The binder, a nanobody, covered a surface of the antibiotic biosynthesis monooxygenase from Cyanobacteriota where an exposed β-strand lay beside helices bearing hydrophobic and acidic side chains. All structures and binding outcomes here were computed predictions, and none was measured.

Target sequence: MTILTVIARIQAKPGMEKQMQQDLLDIVKPTRSEAGCITFDLLTDTNNPTIFMLYENWESQAALDAHFEQPYVKRVLAAYEVTLAEPIVANFLRKIEP

Starting binder: QVQLQESGGGLVQPGGSLRLSCAASGSTFNIKTMGWYRQDPGKGRELVALIKSDGSTEYAGSVKGRFTISRDNAKNTVYLEMSSLKPEDTAVYYCNAIQRRSKFIEWNFWGQGTQVTVSS

A model of the two together, with the target as the first chain:
Amino acid sequence: MTILTVIARIQAKPGMEKQMQQDLLDIVKPTRSEAGCITFDLLTDTNNPTIFMLYENWESQAALDAHFEQPYVKRVLAAYEVTLAEPIVANFLRKIEP
Amino acid sequence: QVQLQESGGGLVQPGGSLRLSCAASGSTFNIKTMGWYRQDPGKGRELVALIKSDGSTEYAGSVKGRFTISRDNAKNTVYLEMSSLKPEDTAVYYCNAIQRRSKFIEWNFWGQGTQVTVSS
């Protein structure tokens, strides 16, 4: 089984940090309950309050695709019109084991 | 996911030429940007050239006039024509693709790299 690991850096517009944090926090618990979600962690940068990170592990591409169809995810995507400073670039990663 | 496969690297004498290719496979919809980066021994990875789906290009200053990037959108393949090669062009060359997932989200993919060595 090949786990999909995703790291996304999300930068809020100045002044939208609290709104962005709440928008992202609202999807954490529902996302963790989705079939095929292994990890979904919301992180904030300790020095720059506009920067958030999502650390994600998914069982399959199908699980990740289904995640983007969830209504709570679509609501956050719509909110990005006013909260997001720049497009999110997500990277796919593979864990290197000892 | 998008998988990137590079080819065309090798050993060449100064002044010589090489053509690198990188083919994207898998779920290749909406690949907006493809490009080449290189990593010199002991240094970080640097942009060499990129090309967008509309054909617009950018080049590092050190390669302008010597390298040409081109793209076959139907094959999701990017090419780097390298001429007048110099020893300082020696590096591992990595293919990059940026896929637009939605208005706000882009997925970033990398190849495993191909070695280019320019030496007499």
């Amino acid at each position: 089984m090949t786990i999909l690991t995703v790291i996304a850096r999300i930068q809020a517009k100045p002044g939208m940090e609290k709104q962005m944090q709440q928008d992202l926090l609202d999807i954490v618990k529902p996302t963790r309950s989705e079939a095929g979600c292994i990890t979904f962690d919301l992180l904030t940068d300790t020095n720059n309050p506009t920067i958030f990170m999502l650390y994600e592990n998914w069982e399959s591409q199908a699980a990740l695709d289904a995640h983007f169809e969830q209504p709570y995810v679509k609501r956050v995507l719509a909110a990005y019109e006013v909260t997001l400073a720049e497009p999110i670039v997500a990277n796919f990663l593979r864990k290197i084991e000892p | 996911q998008v998988q990137l496969q590079e080819s065309g690297g090798g050993l060449v004498q100064p002044g010589g030429s090489l053509r690198l290719s990188c083919a994207a496979s898998g779920s290749t919809f909406n690949i907006k940007t493809m490009g080449w980066y290189r990593q010199d021994p002991g240094k970080g990875r640097e942009l060499v050239a990129l090309i967008k789906s509309d054909g617009s290009t950018e080049y590092a200053g050190s390669v302008k006039g010597r390298f040409t990037i081109s793209r076959d959108n139907a094959k999701n393949t990017v090419y780097l024509e390298m001429s007048s090669l110099k020893p300082e062009d020696t590096a591992v060359y990595y293919c990059n693709a940026i896929q637009r997932r939605s208005k706000f989200i882009e997925w970033n993919f990398w190849g495993q790299g191909t070695q280019v060595t320019v030496s007499s």

In the starting model, numbered sequentially along each chain, the binder's CDR3 paired with target Ile88 and Ala90 through backbone hydrogen bonds. Binder Gln1 lay against target Leu4 and Phe92 and hydrogen-bonded to Gln61.

Round 1 made p.Phe104Leu in the binder, replacing a ring that rested on target Tyr80, Glu81 and Leu84. The variant underperformed the starting design in silico. It could not be placed reliably, perhaps because leucine covered less of the helical patch.

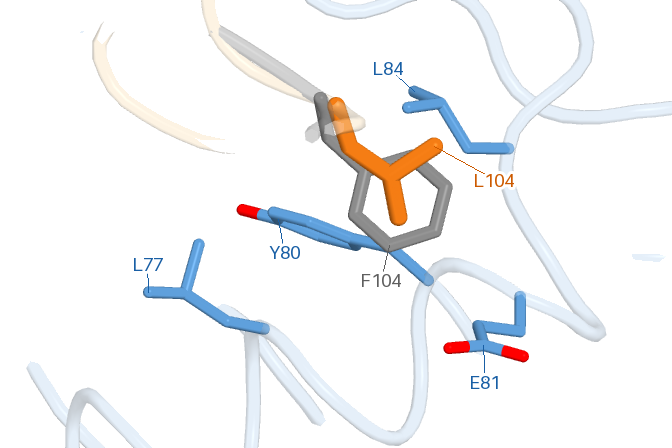
p.Phe104Leu beside target Tyr80 and Leu84, with the old side chain gray, the new one orange and target residues blue. The close-ups each come from a single predicted structure, whose polar contacts are dashed; only those that persist from model to model count as bonds in the text.

Round 2 combined p.Arg101Ile, p.Trp107Phe and p.Asn108Ala. Arginine had touched target Phe68, tryptophan Leu64 and Phe92, and asparagine Val89 and Asn91. Together they underperformed the start. Binder Phe107 met target Ala90 and Phe92, but Ile101 found no stable partner, Ala108 kept only its backbone bond, and Gln1 lost its hydrogen bond. These losses probably added up.

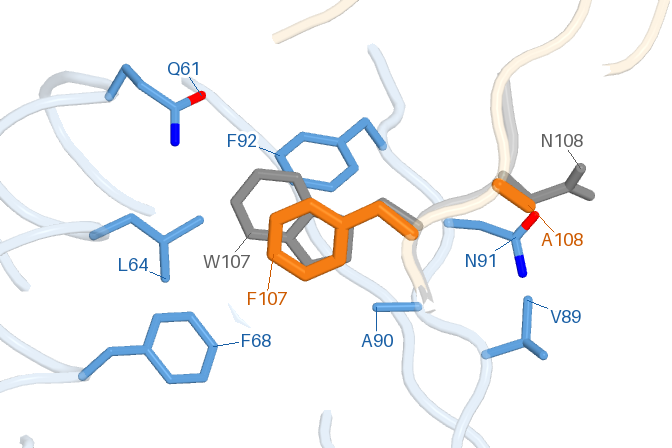
p.Trp107Phe and p.Asn108Ala near target Val89, Asn91 and Phe92.

In round 3, p.Lys103Trp, p.Phe104Ile and p.Trp107Glu replaced the salt-bridge partner of target Glu81 and the rings on target Tyr80 and Phe92. This set underperformed by a wide margin and gave no dependable pose. Putting a charge against hydrophobic surface may have contributed.

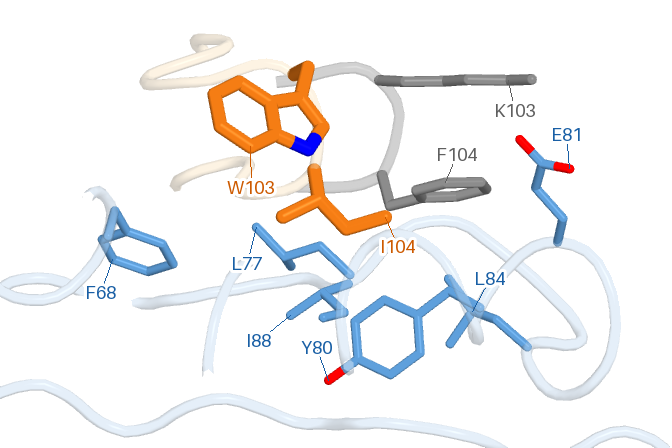
p.Phe104Ile and p.Lys103Trp near target Tyr80 and Glu81.

Round 4 introduced p.Arg101Met, p.Ile105Tyr and p.Asn108His. The isoleucine had sat among target Phe68, Leu77 and Ile88, the arginine on Phe68 and the asparagine along the strand. The design underperformed the start, and its placement was too uncertain to show why.

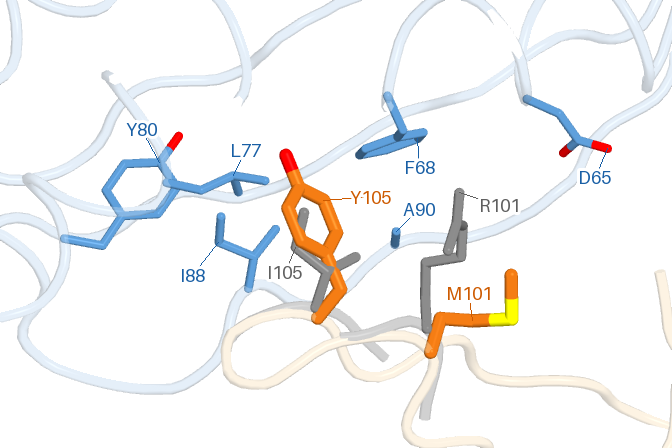
p.Ile105Tyr and p.Arg101Met around target Phe68 and Leu77.

Round 5 tested p.Phe104Val alone, at the contact with target Tyr80, Glu81 and Leu84. It underperformed heavily in silico, with no reliable pose. Short, β-branched valine plausibly fell well short of the ring's reach.

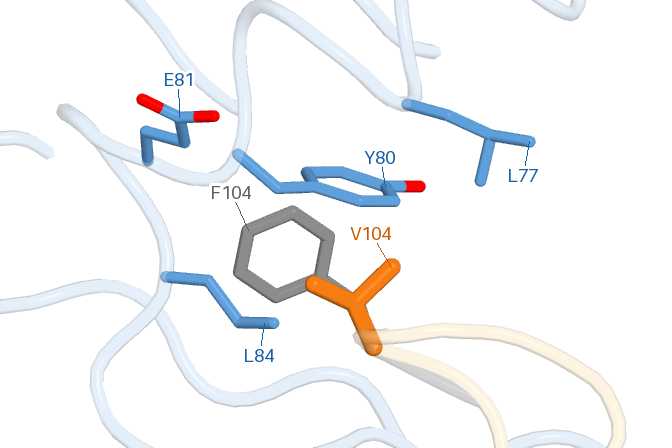
p.Phe104Val facing target Leu77, Tyr80, Glu81 and Leu84.

Round 6 brought p.Arg101Ser, p.Ile105Phe and p.Trp107Met, changing both residues on target Phe68 and the ring on Leu64 and Phe92. The result greatly underperformed the start. Without a trustworthy pose, no single mutation could be blamed.

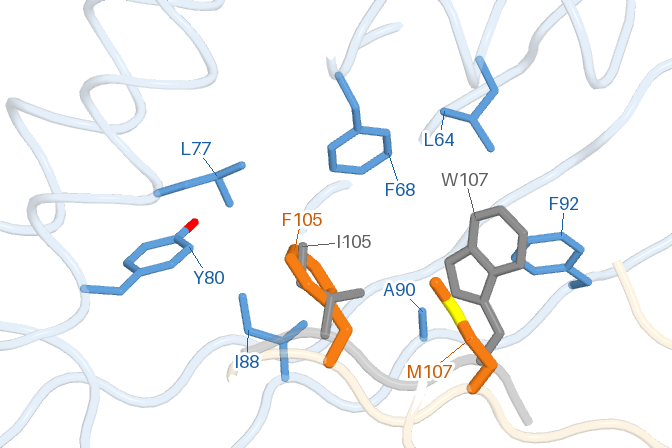
p.Ile105Phe and p.Trp107Met near target Phe68 and Phe92.

Round 7 joined p.Arg101Tyr, p.Ser102Asn and p.Trp107Phe. Arginine had leaned on target Phe68 and tryptophan on Leu64 and Phe92, while serine had no regular partner. The variant outperformed the start in silico and became the best design so far. Binder Tyr101 kept target Phe68 and added a hydrogen bond to Asp65, Asn102 grazed target Phe68 and Leu77, and Phe107 settled on target Val6, Ala90, Asn91 and Phe92. Target Leu77 traded binder Ile105 for Phe104, and the hydrogen bonds to target Gln61 and Asn91 disappeared. The new rings may have fitted better, though no mutation was isolated.

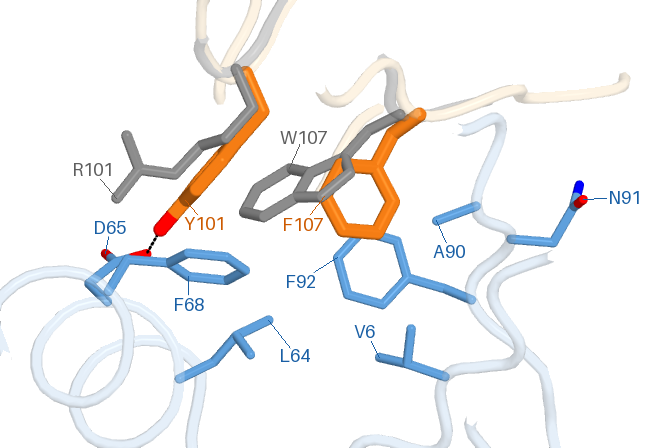
p.Trp107Phe and p.Arg101Tyr with target Val6, Asp65, Phe68 and Phe92.

On that background, round 8 made p.Glu106Gly, p.Phe107Leu and p.Phe109Trp. Glutamate had paired with the target strand, and both phenylalanines had touched target Phe92. The combination underperformed severely and had no clear pose. Glycine's flexibility could have loosened the pairing.

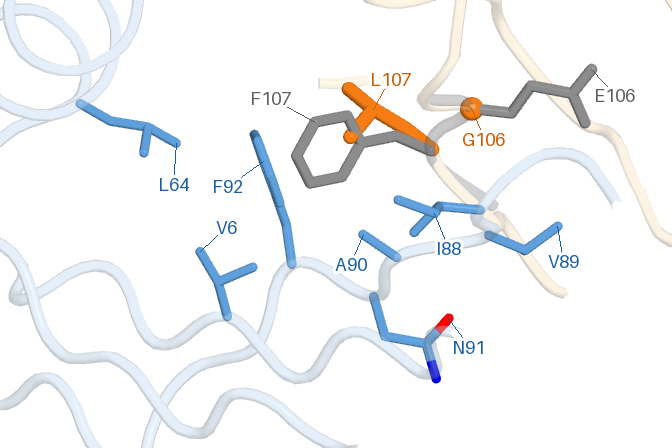
p.Phe107Leu and p.Glu106Gly along target Ile88 to Phe92.

In round 9, p.Phe104Met replaced the ring now spanning target Leu77, Tyr80, Glu81 and Leu84. It underperformed the best design so far. Methionine retained Tyr80, Glu81 and the backbone bond but lost both leucines, suggesting that a slim chain could not cover the patch.

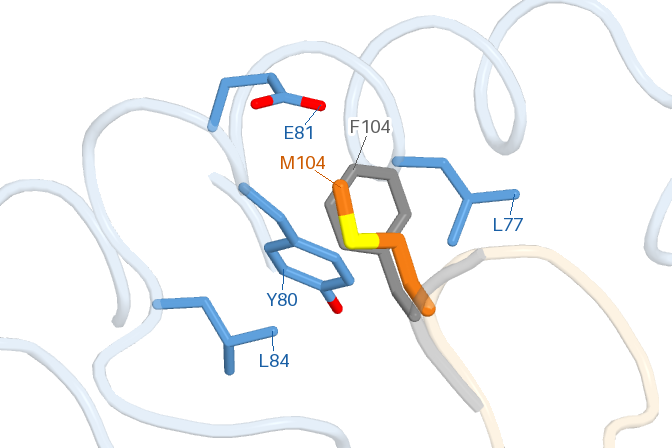
p.Phe104Met beside target Leu77, Tyr80 and Leu84.

Round 10 tried p.Glu106Ser, where glutamate had touched target Pro87 and bonded through its backbone to Ile88 and Ala90. Serine outperformed glutamate in silico and was carried forward. The backbone bonds stayed, the Pro87 contact went, and binder Asn108 regained its hydrogen bond to target Asn91. This position seemed to work through its main chain, with a small side chain perhaps letting the strands align better.

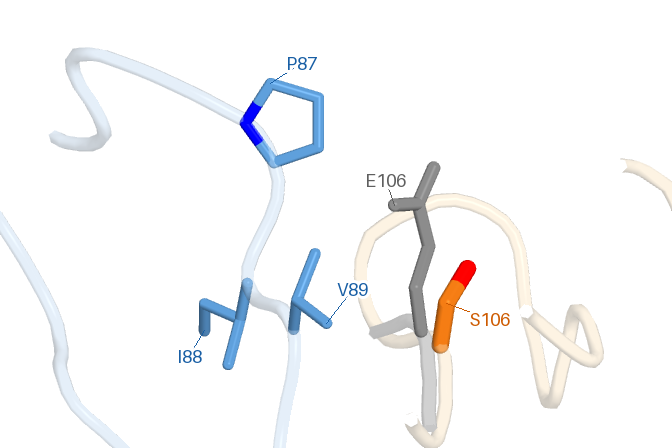
p.Glu106Ser next to target Pro87, Ile88 and Val89.

Round 11 applied p.Phe104Leu, p.Ile105Tyr and p.Phe109Leu to residues that had touched, respectively, the target's Tyr80 patch, Phe68 and Ile88, and Phe92. The variant greatly underperformed the best design so far. Binder Tyr105 reached target Leu77 and Leu109 kept target Phe92, but Leu104 lost target Glu81 and Leu84, and the binder's Lys103 salt bridge broke. A looser hold on the helix was a possible cause.

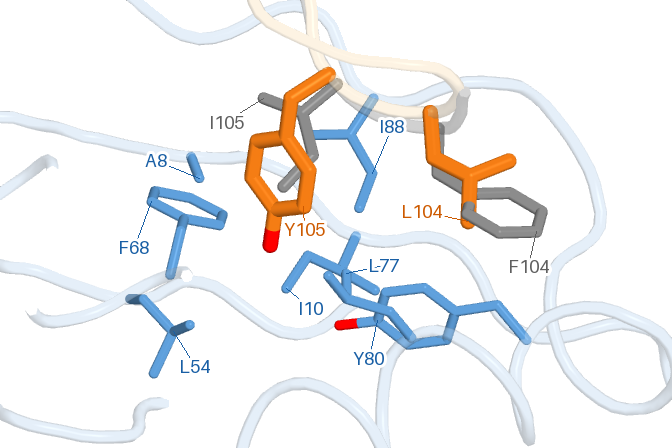
p.Phe104Leu and p.Ile105Tyr among target Phe68, Leu77, Tyr80 and Ile88.

Round 12 comprised p.Tyr101Thr, p.Lys103Arg and p.Phe107Ile. Tyrosine had engaged target Asp65 and Phe68, lysine Glu81, and phenylalanine Val6, Ala90 and Phe92. The trio underperformed sharply, leaving no reliable pose. Trading two rings for β-branched residues probably cost packing.

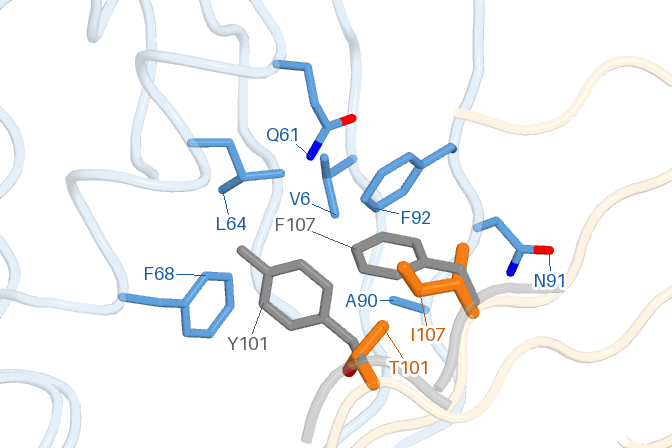
p.Phe107Ile and p.Tyr101Thr near target Val6, Phe68 and Phe92.

In round 13, p.Tyr101Phe, p.Phe107Leu and p.Phe109Tyr removed the hydroxyl by target Asp65 and altered both rings on target Phe92. In silico, the design underperformed by far. Its pose was unresolved, so the lost hydroxyl and the lost ring at 107 remained only suspects.

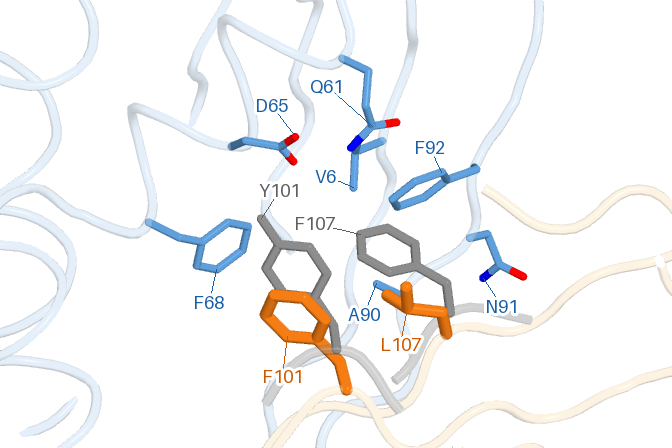
p.Phe107Leu and p.Tyr101Phe near target Asp65, Phe68 and Phe92.

Round 14 made only p.Phe107Met, at the ring lying on target Val6, Ala90 and Phe92. This single change underperformed heavily. Methionine kept just Phe92, and binder Gln1 left target Leu4. A flat, rigid ring apparently bridged the neighbouring strands better than a flexible chain.

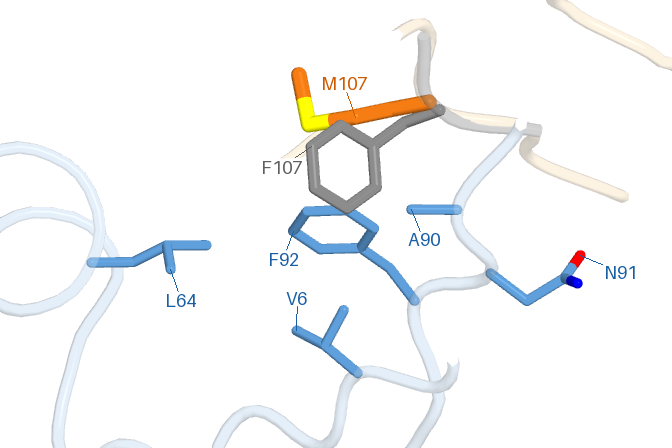
p.Phe107Met over target Val6, Ala90 and Phe92.

Round 15 combined p.Phe104Tyr, p.Ile105Asn and p.Phe107Gly, at hydrophobic contacts with target Tyr80, Phe68 and Phe92, respectively. It underperformed the best design so far by a large margin and could not be placed with confidence. Stripping nonpolar surface from binder positions 105 and 107 likely contributed.

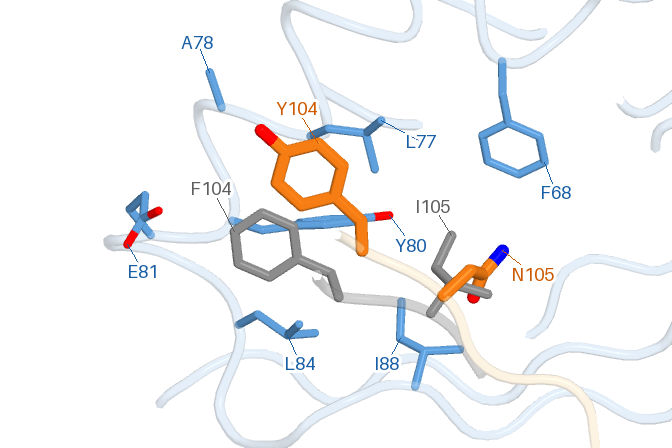
p.Phe104Tyr and p.Ile105Asn, laid onto the earlier design's pose, near target Phe68, Leu77 and Tyr80.

Round 16 introduced p.Ile98Leu, p.Tyr101Trp and p.Phe107Ile. Isoleucine had brushed target Val89, tyrosine had held Asp65 and Phe68, and phenylalanine had covered Val6, Ala90 and Phe92. The set underperformed. Binder Leu98 still only skimmed the target, while Trp101 spread over target Leu64, Phe68 and Phe92 without bonding to Asp65. Binder Ile107 kept only target Phe92, and the links to target Leu4 and Asn91 vanished. Tryptophan's extra packing seemingly did not repay these losses.

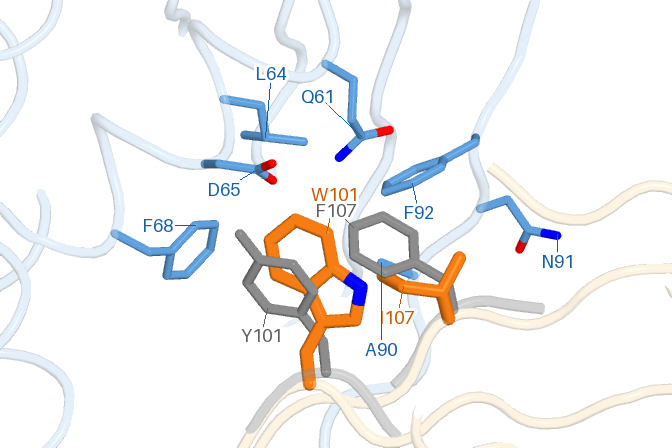
p.Tyr101Trp and p.Phe107Ile with target Leu64, Asp65, Phe68 and Phe92.

Round 17 made p.Lys52Tyr and p.Asp54Gly, at CDR2 positions without lasting target contact, and p.Asn108Glu, where asparagine had touched target Val89 and bonded to Ala90 and Asn91. The variant outperformed the best design so far in silico, and all three mutations were kept. Binder Glu108 made the same contacts, and the new CDR2 residues still had no steady partner, so the contacts did not explain the gain.

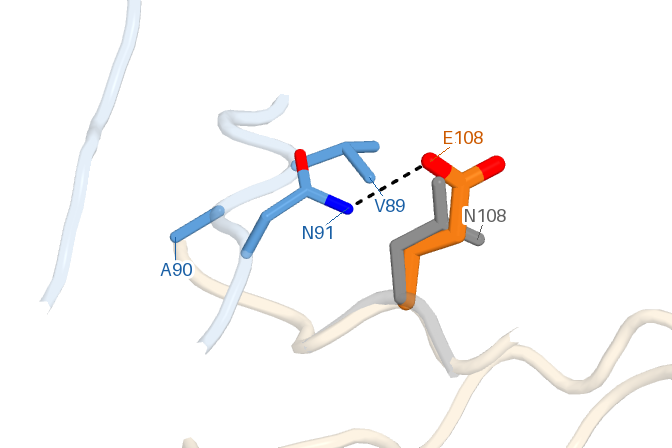
p.Asn108Glu beside target Val89, Ala90 and Asn91.

Round 18 tested p.Phe104Lys at the ring covering target Leu77, Tyr80, Glu81 and Leu84. Lysine underperformed phenylalanine. It kept Leu77 and Tyr80 and formed a salt bridge with Glu81, but lost Leu84, while binder Lys103 lost its own bridge. The mutation apparently just relocated a charge pair at the expense of packing.

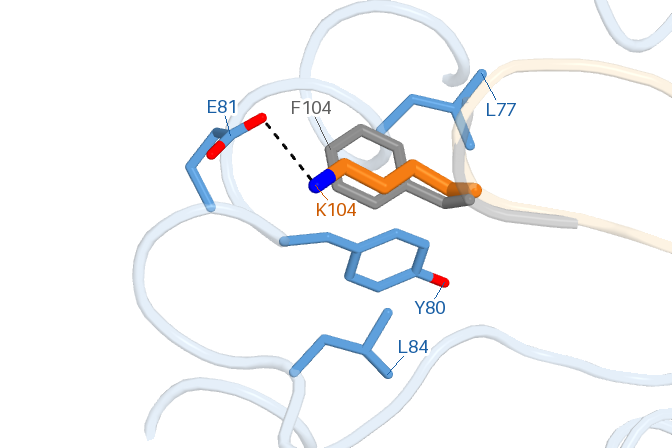
p.Phe104Lys facing target Tyr80, Glu81 and Leu84.

The overall best design came from round 17 and carried p.Lys52Tyr, p.Asp54Gly, p.Arg101Tyr, p.Ser102Asn, p.Glu106Ser, p.Trp107Phe and p.Asn108Glu. It far outperformed the start in silico, with an interface predicted at moderate confidence.

Final binder: QVQLQESGGGLVQPGGSLRLSCAASGSTFNIKTMGWYRQDPGKGRELVALIYSGGSTEYAGSVKGRFTISRDNAKNTVYLEMSSLKPEDTAVYYCNAIQRYNKFISFEFWGQGTQVTVSS

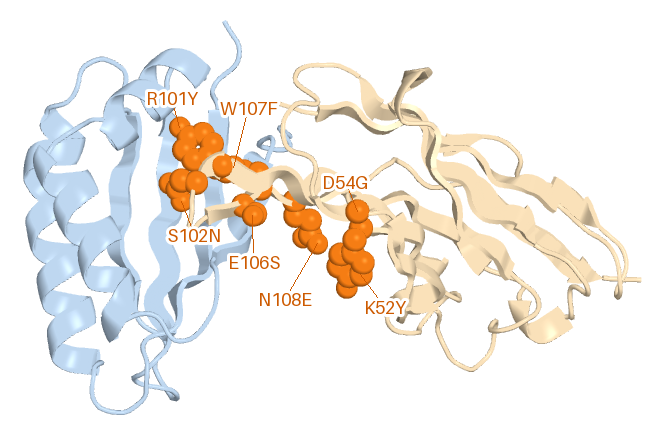
The whole final complex, with the target pale blue, the binder pale orange and side chains that differ from the start as orange spheres.

The predictions favored a CDR3 whose backbone, at positions 104, 106 and 108, paired with target Ile88 and Ala90. Single mutations supported phenylalanine at binder 104 against the target's Tyr80 patch, phenylalanine over methionine at 107 against target Val6, Ala90 and Phe92, and serine over glutamate at 106. Other preferences rested on combined changes: tyrosine at 101 for target Asp65 and Phe68, lysine at 103 for Glu81, isoleucine at 105 for Phe68 and Ile88, a hydrogen-bonding side chain at 108 for Asn91, and phenylalanine at 109 for Phe92. The predictions disfavored changes that shed several of these contacts at once and, most consistently, replacing the ring at binder 104 or 107 with an aliphatic or charged side chain.